Substitutions in a nanobody directed at a nuclear transport factor 2 family protein

The target was a nuclear transport factor 2 family protein from Thermoleophilia, or possibly one domain of it. Its site combined one face of a helix, aromatic residues from the strands, and neighbouring loops. All structures and outcomes described here were computed rather than measured, and real binding may differ.

Target sequence: MGAHLDHIRSYYEALNTGDADLVASHFTDDATHFYTRLGPHRGREIADNAKWGVEVADGQWWMEHGIESGDEAVIEWTMTWRDPKSGEKRLNRGTEWFRLDADGKITEIRAYHHGDPKNPQGDLIGFDHEDRGYTMMKDWKPPR

Starting nanobody (VHH) sequence: EVQLVESGGGLVQAGGSLRLSCVASGIIISKAILAWYRQPPGNERDWVATIMGPSIVYADSVKGRFTVSRDNAKNTLYLQMNSLEPEDTATYYCWDIFSDIWGQGTLVTVSS

The two are predicted to dock like this:
């Protein structure tokens, strides 16, 4: 596993702590996080949003798989969270592309989320996620 | 069940202002990730602004002219639109990312 994937794994671990300073230490001040269906967020906003997600929804992220080449990396992630109104447990799958600078800091994140309301988790049809070792809802132990 | 209902659209002259409302039920606005989109006549929906936790971000085309706010007591999201231009003519929608529910839309027409 390369140094970029090690750093990205540390970033995902930091997200799960809800410590915005720790999250922010992984990227440059002007790093930009792009989303499929939301506008871009920059710098400290990325970290503050992650902290907020843990606080209001018990958000947790898993890095399932990743590859790196040059100054780029791509990973598959799973996210679990609790609907703040109903308390209902939710799970989502997606991918993120990363760019890193010469010092190994994240400069760009491109997040790809599934948008089909008939498949809100974004599961791959015909793909046995559990048998292939992906995170399942039962693996998540939310603080409540 | 999540419902989003937009209102406040109408006809306005260029340079004017409007405030749109999005009344939510089935979600807690202060704990949601919400966005405003707009669909110009004959075109696809374009992103306008997102409110996500402590952050509000805007499309470059509206930055400085449009402002998003919330009234948590009324469970309502607002879009204040100032210095309106004819290219702002569109049906405006609010959207909740996690439920993937859209409102019915409210039409804004900006005349020159």
């Amino acid at each position: 596993m390369g140094a970029h994937l090690d750093h990205i794994r540390s970033y995902y671990e930091a997200l799960n702590t809800g410590d915005a300073d720790l999250v922010a230490s992984h990227f440059t001040d002007d790093a930009t996080h792009f989303y499929t269906r939301l506008g871009p967020h920059r710098g400290r906003e990325i970290a503050d949003n992650a902290k907020w997600g843990v606080e209001v929804a018990d958000g947790q992220w898993w890095m399932e798989h990743g590859i790196e080449s040059g100054d780029e990396a791509v990973i598959e992630w799973t996210m679990t969270w609790r609907d703040p109104k109903s308390g209902e447990k939710r799970l989502n799958r997606g991918t993120e592309w990363f760019r890193l600078d010469a010092d190994g800091k994240i400069t760009e994140i491109r997040a790809y989320h599934h948008g089909d309301p008939k498949n809100p988790q974004g599961d791959l049809i015909g793909f046995d996620h559990e048998d292939r070792g992906y995170t399942m809802m039962k693996d998540w132990k939310p603080p409540r | 069940e999540v419902q989003l209902v937009e209102s406040g659209g109408g006809l306005v002259q260029a340079g004017g202002s409007l405030r749109l409302s999005c009344v939510a039920s089935g979600i807690i606005i202060s704990k949601a990730i919400l966005a405003w989109y707009r669909q110009p006549p004959g075109n696809e929906r374009d992103w306008v602004a997102t409110i996500m936790g402590p952050s509000i971000v805007y499309a470059d085309s509206v930055k400085g002219r449009f402002t998003v706010s919330r009234d948590n007591a009324k469970n309502t999201l607002y879009l204040q639109m100032n210095s309106l231009e004819p290219e702002d003519t569109a049906t405006y929608y609010c959207w909740d990312i996690f439920s993937d529910i859209w409102g019915q839309g409210t039409l804004v027409t900006v005349s020159s």

Residues are numbered sequentially along each chain, not by an antibody scheme. In the starting model, the binder's CDR2 lay against the target's helix and the loop from R37 to H41, which framework residues also touched. CDR1 reached target W52, P84 and K85, while CDR3 met target R37, L38 and W81.

The first mutant was M52->W in CDR2, where the methionine had rested against target Y35, H41 and N49. With this substitution, the binder was predicted to bind more readily. The tryptophan kept those partners and added target L38 and W52, suggesting that its broad ring filled this partly aromatic surface more completely. This mutant became the running best.

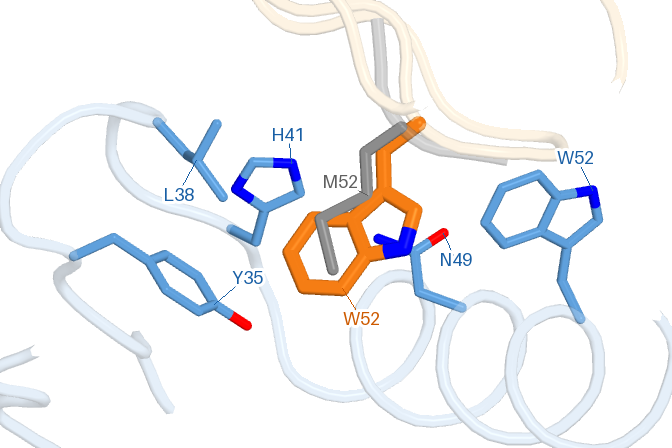
M52->W is shown with the old side chain in gray, the new one in orange, and target Y35, L38, H41, N49 and W52 in blue. In every panel, a dashed line is a polar contact in that particular model; some don't hold up in repeat predictions, and the text doesn't count them.

In CDR1, S30->T + I33->R replaced a serine that grazed target W52 and an isoleucine that lay against target L38 and W52. The modelled binding became far looser. No reliable pose emerged. A long, charged arginine may have suited that hydrophobic patch poorly, although neither substitution was tested alone.

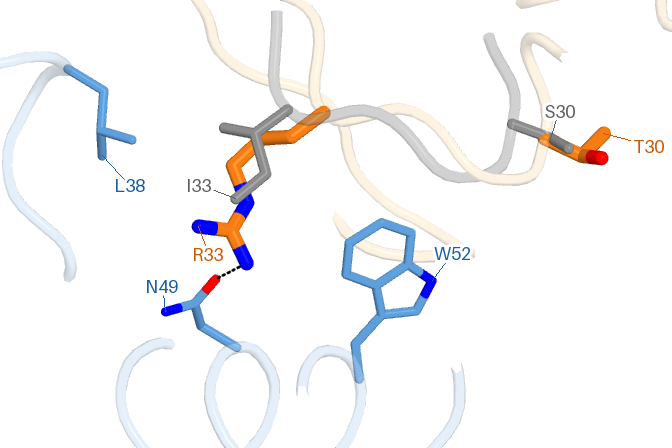
S30->T + I33->R is shown with target L38, N49 and W52.

I28->R changed a CDR1 residue that touched target K85. In silico, affinity declined relative to the running best. The arginine found no lasting partner, perhaps because its positive charge was unwelcome beside the lysine.

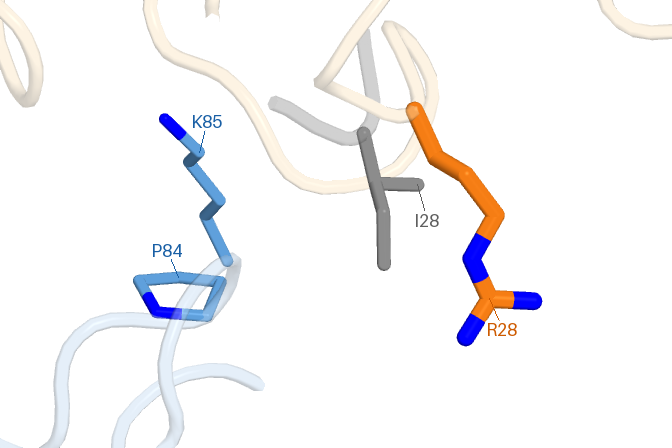
I28->R is shown with target P84 and K85.

One position earlier, I27->W enlarged a residue that only brushed target K85. This mutant was expected to bind worse than the running best. The tryptophan and binder V2 now lay against K85, binder D96 formed a salt bridge with it, and binder F98 reached target W52, while binder I28 lost its hold on K85. With these gains beside that loss, the contacts did not readily explain the decline.

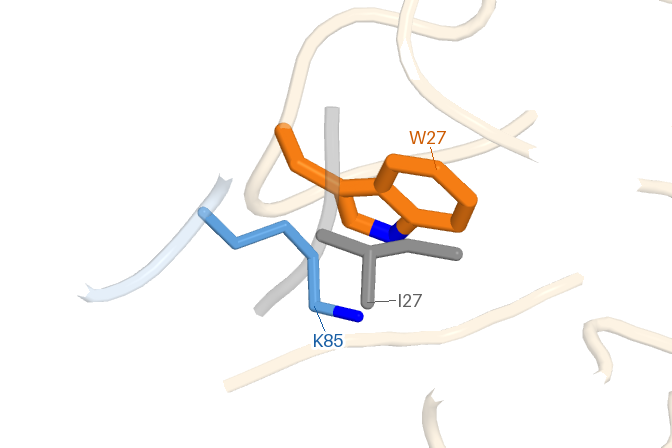
I27->W is shown with target K85.

L34->M + W52->M altered a CDR1 leucine with no stable target contact and removed the tryptophan lying against target Y35, L38, H41, N49 and W52. Predicted affinity decreased. Binder M34 remained out of contact, and the restored M52 touched only target N49. Loss of the ring was the likely cause, in agreement with the first mutant.

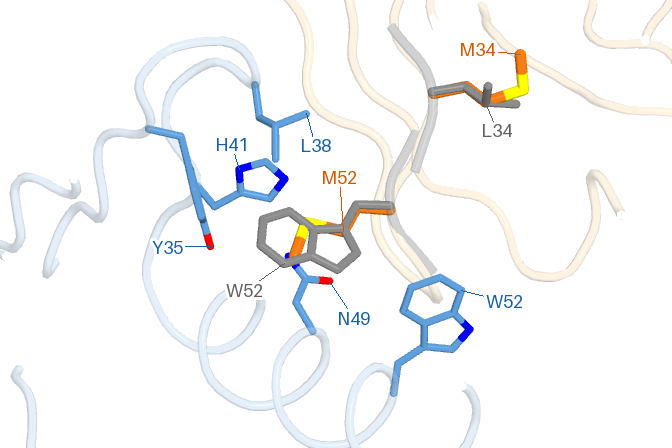
L34->M + W52->M is shown with target Y35, L38, H41, N49 and W52.

A32->S + S55->N changed a CDR1 alanine at the edge of target W52 and a CDR2 serine that touched target E45 and hydrogen-bonded to N49. The binder was now predicted to engage the target more readily. Both new residues kept the same partners, so the contacts offered no clear reason, although the longer asparagine may have fitted the polar helix face better. Both substitutions entered the running best.

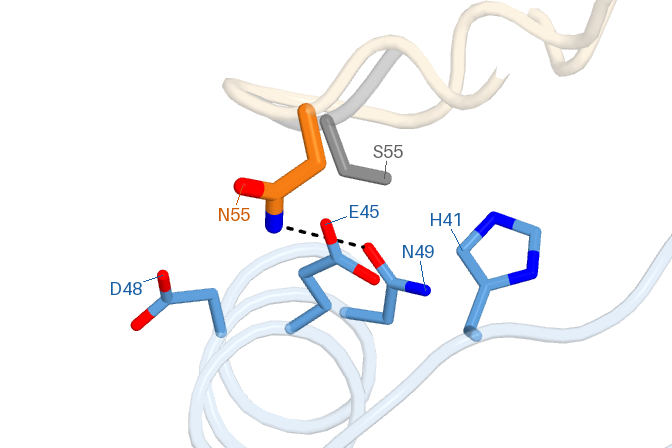
S55->N is shown with target H41, E45, D48 and N49.

In CDR3, I97->A + F98->L shrank two residues: the isoleucine touched target L38, and the phenylalanine by now touched target W52 and W81. With both in place, the modelled binding was tighter. A97 only skimmed L38, L98 settled against target W81 and P84, and binder N55 moved its hydrogen bond from target N49 to D48. Less bulk may have let the binder seat differently, but neither substitution could be credited alone. The pair was carried forward.

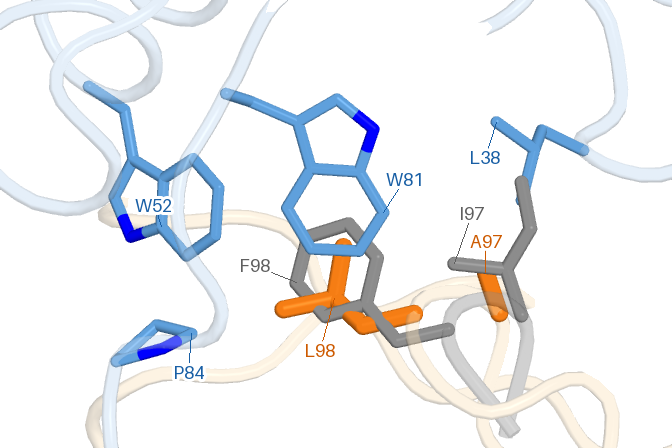
I97->A + F98->L is shown with target L38, W52, W81 and P84.

I33->L + T50->V changed the isoleucine resting on target W52 and a CDR2 threonine that touched target L38 and H41 and hydrogen-bonded to the L38 backbone. Computed affinity fell far below that of the running best. The complex had no dependable arrangement. Valine resembles threonine in shape but lacks its hydroxyl, so loss of the hydrogen bond was a plausible cause, though the leucine could also have contributed.

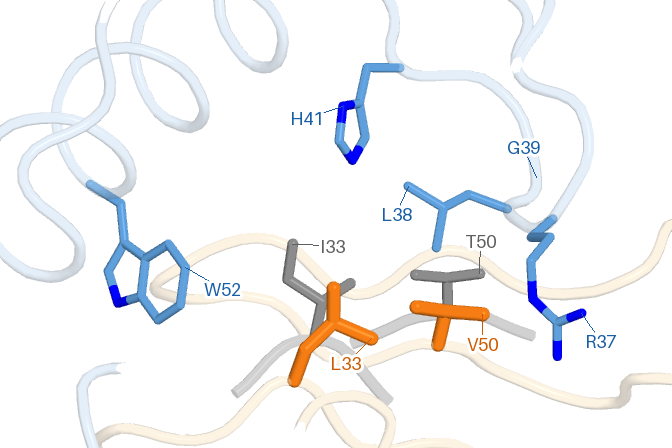
I33->L + T50->V is shown with target R37, L38, G39, H41 and W52.

W95->F + L98->F replaced the CDR3 tryptophan on target R37 and L38 and the leucine on target W81 and P84. Binding was expected to be about the same, and the running best was kept. F95 held R37 but lost L38, which binder A97 picked up. F98 added target W52, as did binder P54, and binder N55 switched back to target N49. The gains and losses may have cancelled.

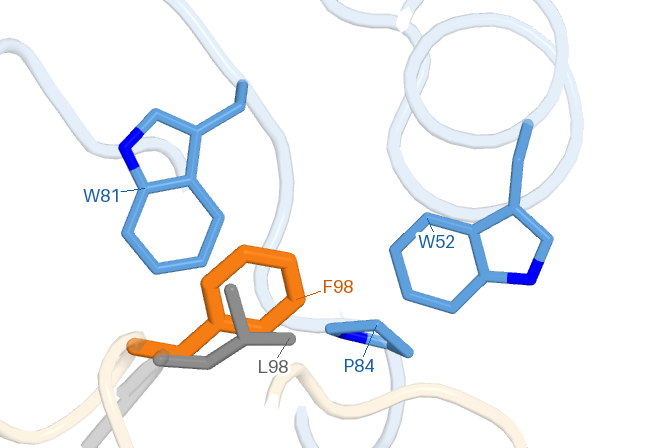
L98->F is shown with target W52, W81 and P84.

I27->N + G53->S changed peripheral residues of CDR1 and CDR2, which brushed target K85 and W52 respectively. Predicted affinity was roughly maintained, and the pair was not adopted. N27 made no lasting contact, S53 still only grazed target W52, and binder K31 lost target V56. These contacts seemed to contribute little.

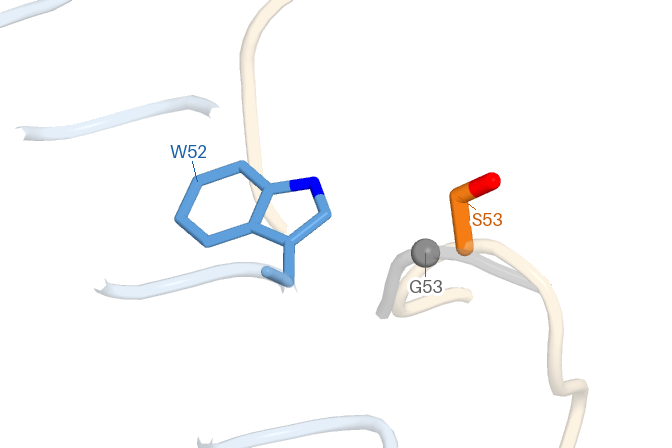
G53->S is shown with target W52.

T50->L replaced only the threonine that touched target H41 and bonded to the backbone of target L38. The resulting binder was predicted to bind far less readily. It could not be placed with confidence. Leucine cannot make that side-chain hydrogen bond, and its bulk may also have crowded the target's loop.

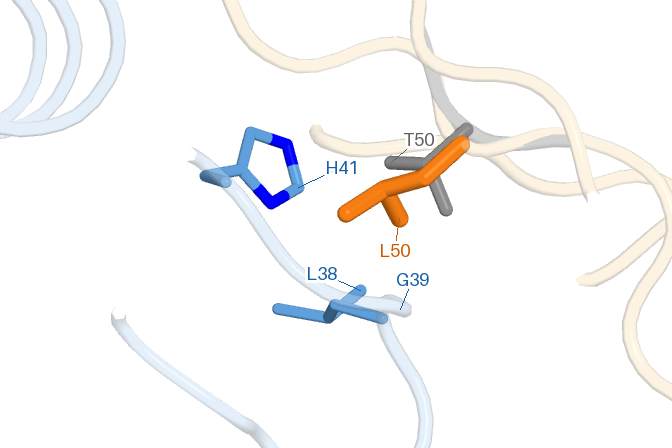
T50->L is laid onto the earlier design's pose, beside target L38, G39 and H41.

S32->R + L98->P changed the serine bordering target W52 and the leucine against target W81 and P84. Once both were introduced, the modelled binding was far looser. No trustworthy pose was found. Arginine might have been too large for its position, or proline might have distorted CDR3; this mutant could not distinguish the two.

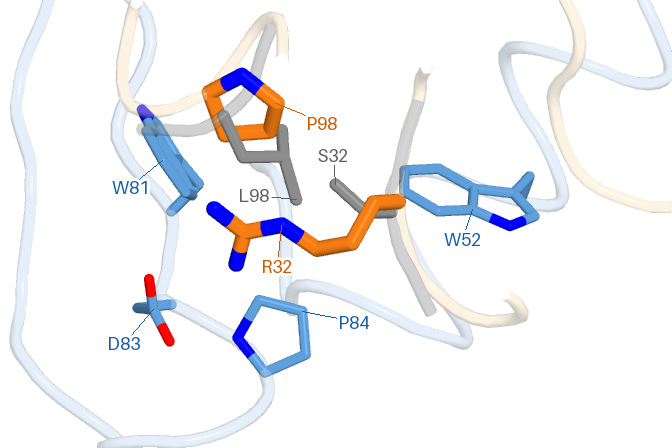
S32->R + L98->P is laid onto the earlier design's pose, beside target W52, W81, D83 and P84.

L98->S put a small polar residue in place of that same leucine on target W81 and P84. In silico, affinity was about on par with the running best, which retained leucine. The serine kept W81 but lost P84. Binder P54 gained target W52, binder D100 gained target P117, and binder N55 exchanged target D48 for N49. A large hydrophobic side chain was apparently unnecessary at position 98.

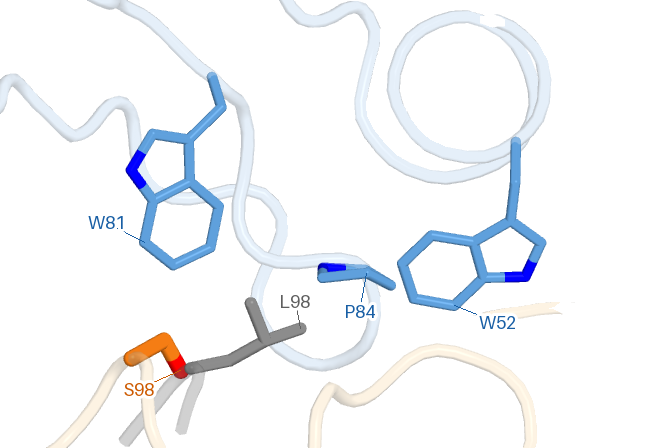
L98->S is shown with target W52, W81 and P84.

T50->I + D100->N replaced the threonine bonded to target L38 and the CDR3 aspartate that formed a salt bridge with target R37. Relative to the running best, this mutant was expected to bind far worse. Its placement was uncertain. Both a hydroxyl and a negative charge had been removed, and either loss might have mattered.

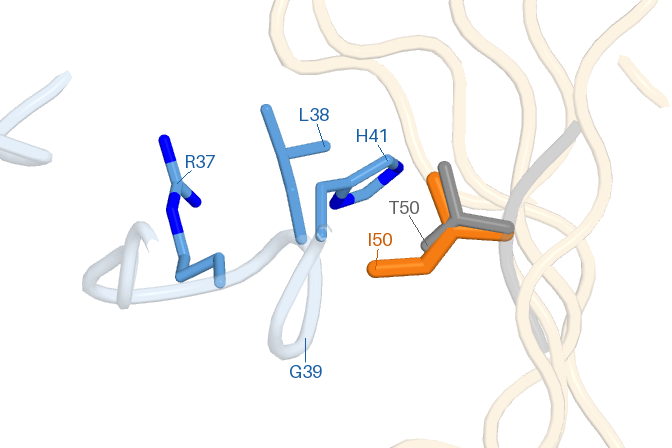
T50->I is laid onto the earlier design's pose, beside target R37, L38, G39 and H41.

S32->R was then made alone, at the serine lightly touching target W52. Predicted affinity decreased sharply. Again there was no reliable pose, so arginine was sufficient for a large loss without proline at 98. The position had accepted alanine and serine, and probably lacked room for a long, charged side chain.

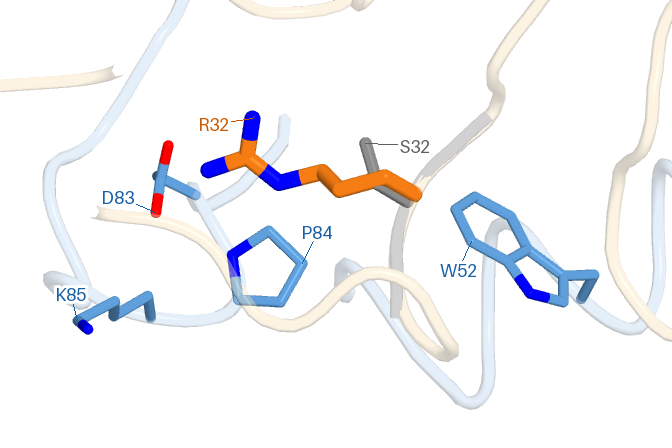
S32->R is laid onto the earlier design's pose, beside target W52, D83, P84 and K85.

I28->Y + I33->T replaced the CDR1 isoleucines lying against target K85 and W52 respectively. With these substitutions, the binder was predicted to bind far less readily. No convincing complex formed. Every mutant altering I33 had fared this way, which suggested a need for its shape and hydrophobicity, but each had carried a second substitution.

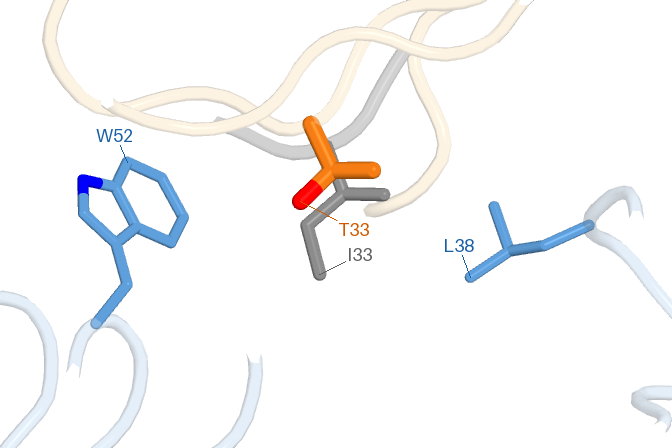
I33->T is shown with target L38 and W52.

T50->I alone replaced the threonine against target L38 and H41, leaving binder D100 intact. The modelled binding was far looser. The pose was again unresolved, showing that D100->N was not needed for the earlier loss. Isoleucine, leucine and valine all lack threonine's hydroxyl, making the lost backbone hydrogen bond the simplest shared explanation.

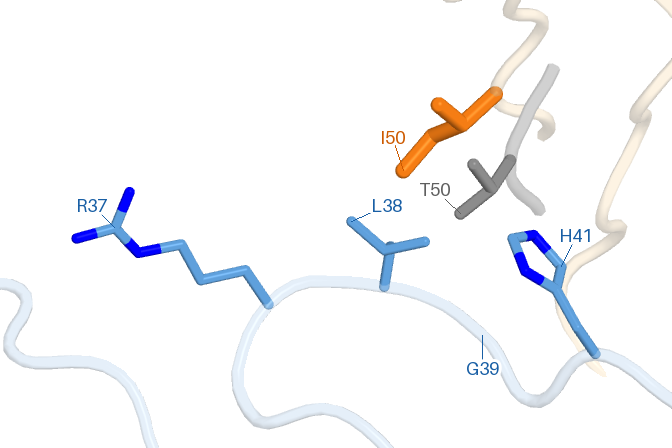
T50->I is shown with target R37, L38, G39 and H41.

The best design overall carried A32->S + M52->W + S55->N + I97->A + F98->L. It was predicted to bind far better than the starting nanobody, and its interface was modelled with confidence.

Final sequence: EVQLVESGGGLVQAGGSLRLSCVASGIIISKSILAWYRQPPGNERDWVATIWGPNIVYADSVKGRFTVSRDNAKNTLYLQMNSLEPEDTATYYCWDALSDIWGQGTLVTVSS

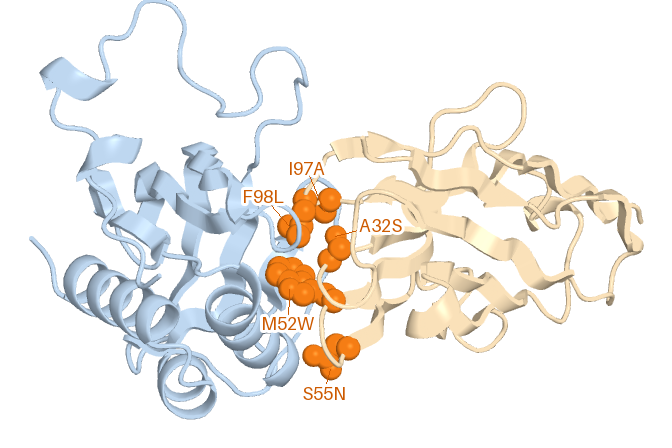
The whole final complex is shown with the target in pale blue, the binder in pale orange, and the side chains that differ from the start as orange spheres.

Taken together, the predictions favored an interface centred on the binder's CDR2. Position 50 called for threonine, probably for its hydrogen bond to the backbone of target L38, and position 52 favored a broad aromatic ring against target Y35, L38, H41, N49 and W52. A polar asparagine at 55, facing target E45 and D48, was favored together with a small serine at 32. In CDR3, alanine at 97 and leucine at 98 were favored as a pair, although 98 also accepted serine.

Around this centre, the favored design kept hydrophobic isoleucines at 33 and 28, against target W52 and K85. Binder Y37, W47, W95 and D100 held the target's loop from R37 to P40, though none was tested alone. The predictions argued most strongly against aliphatic replacements at 50 and arginine at 32, plainly against arginine at 28 and tryptophan at 27, and, with less certainty about the cause, against replacing the isoleucine at 33.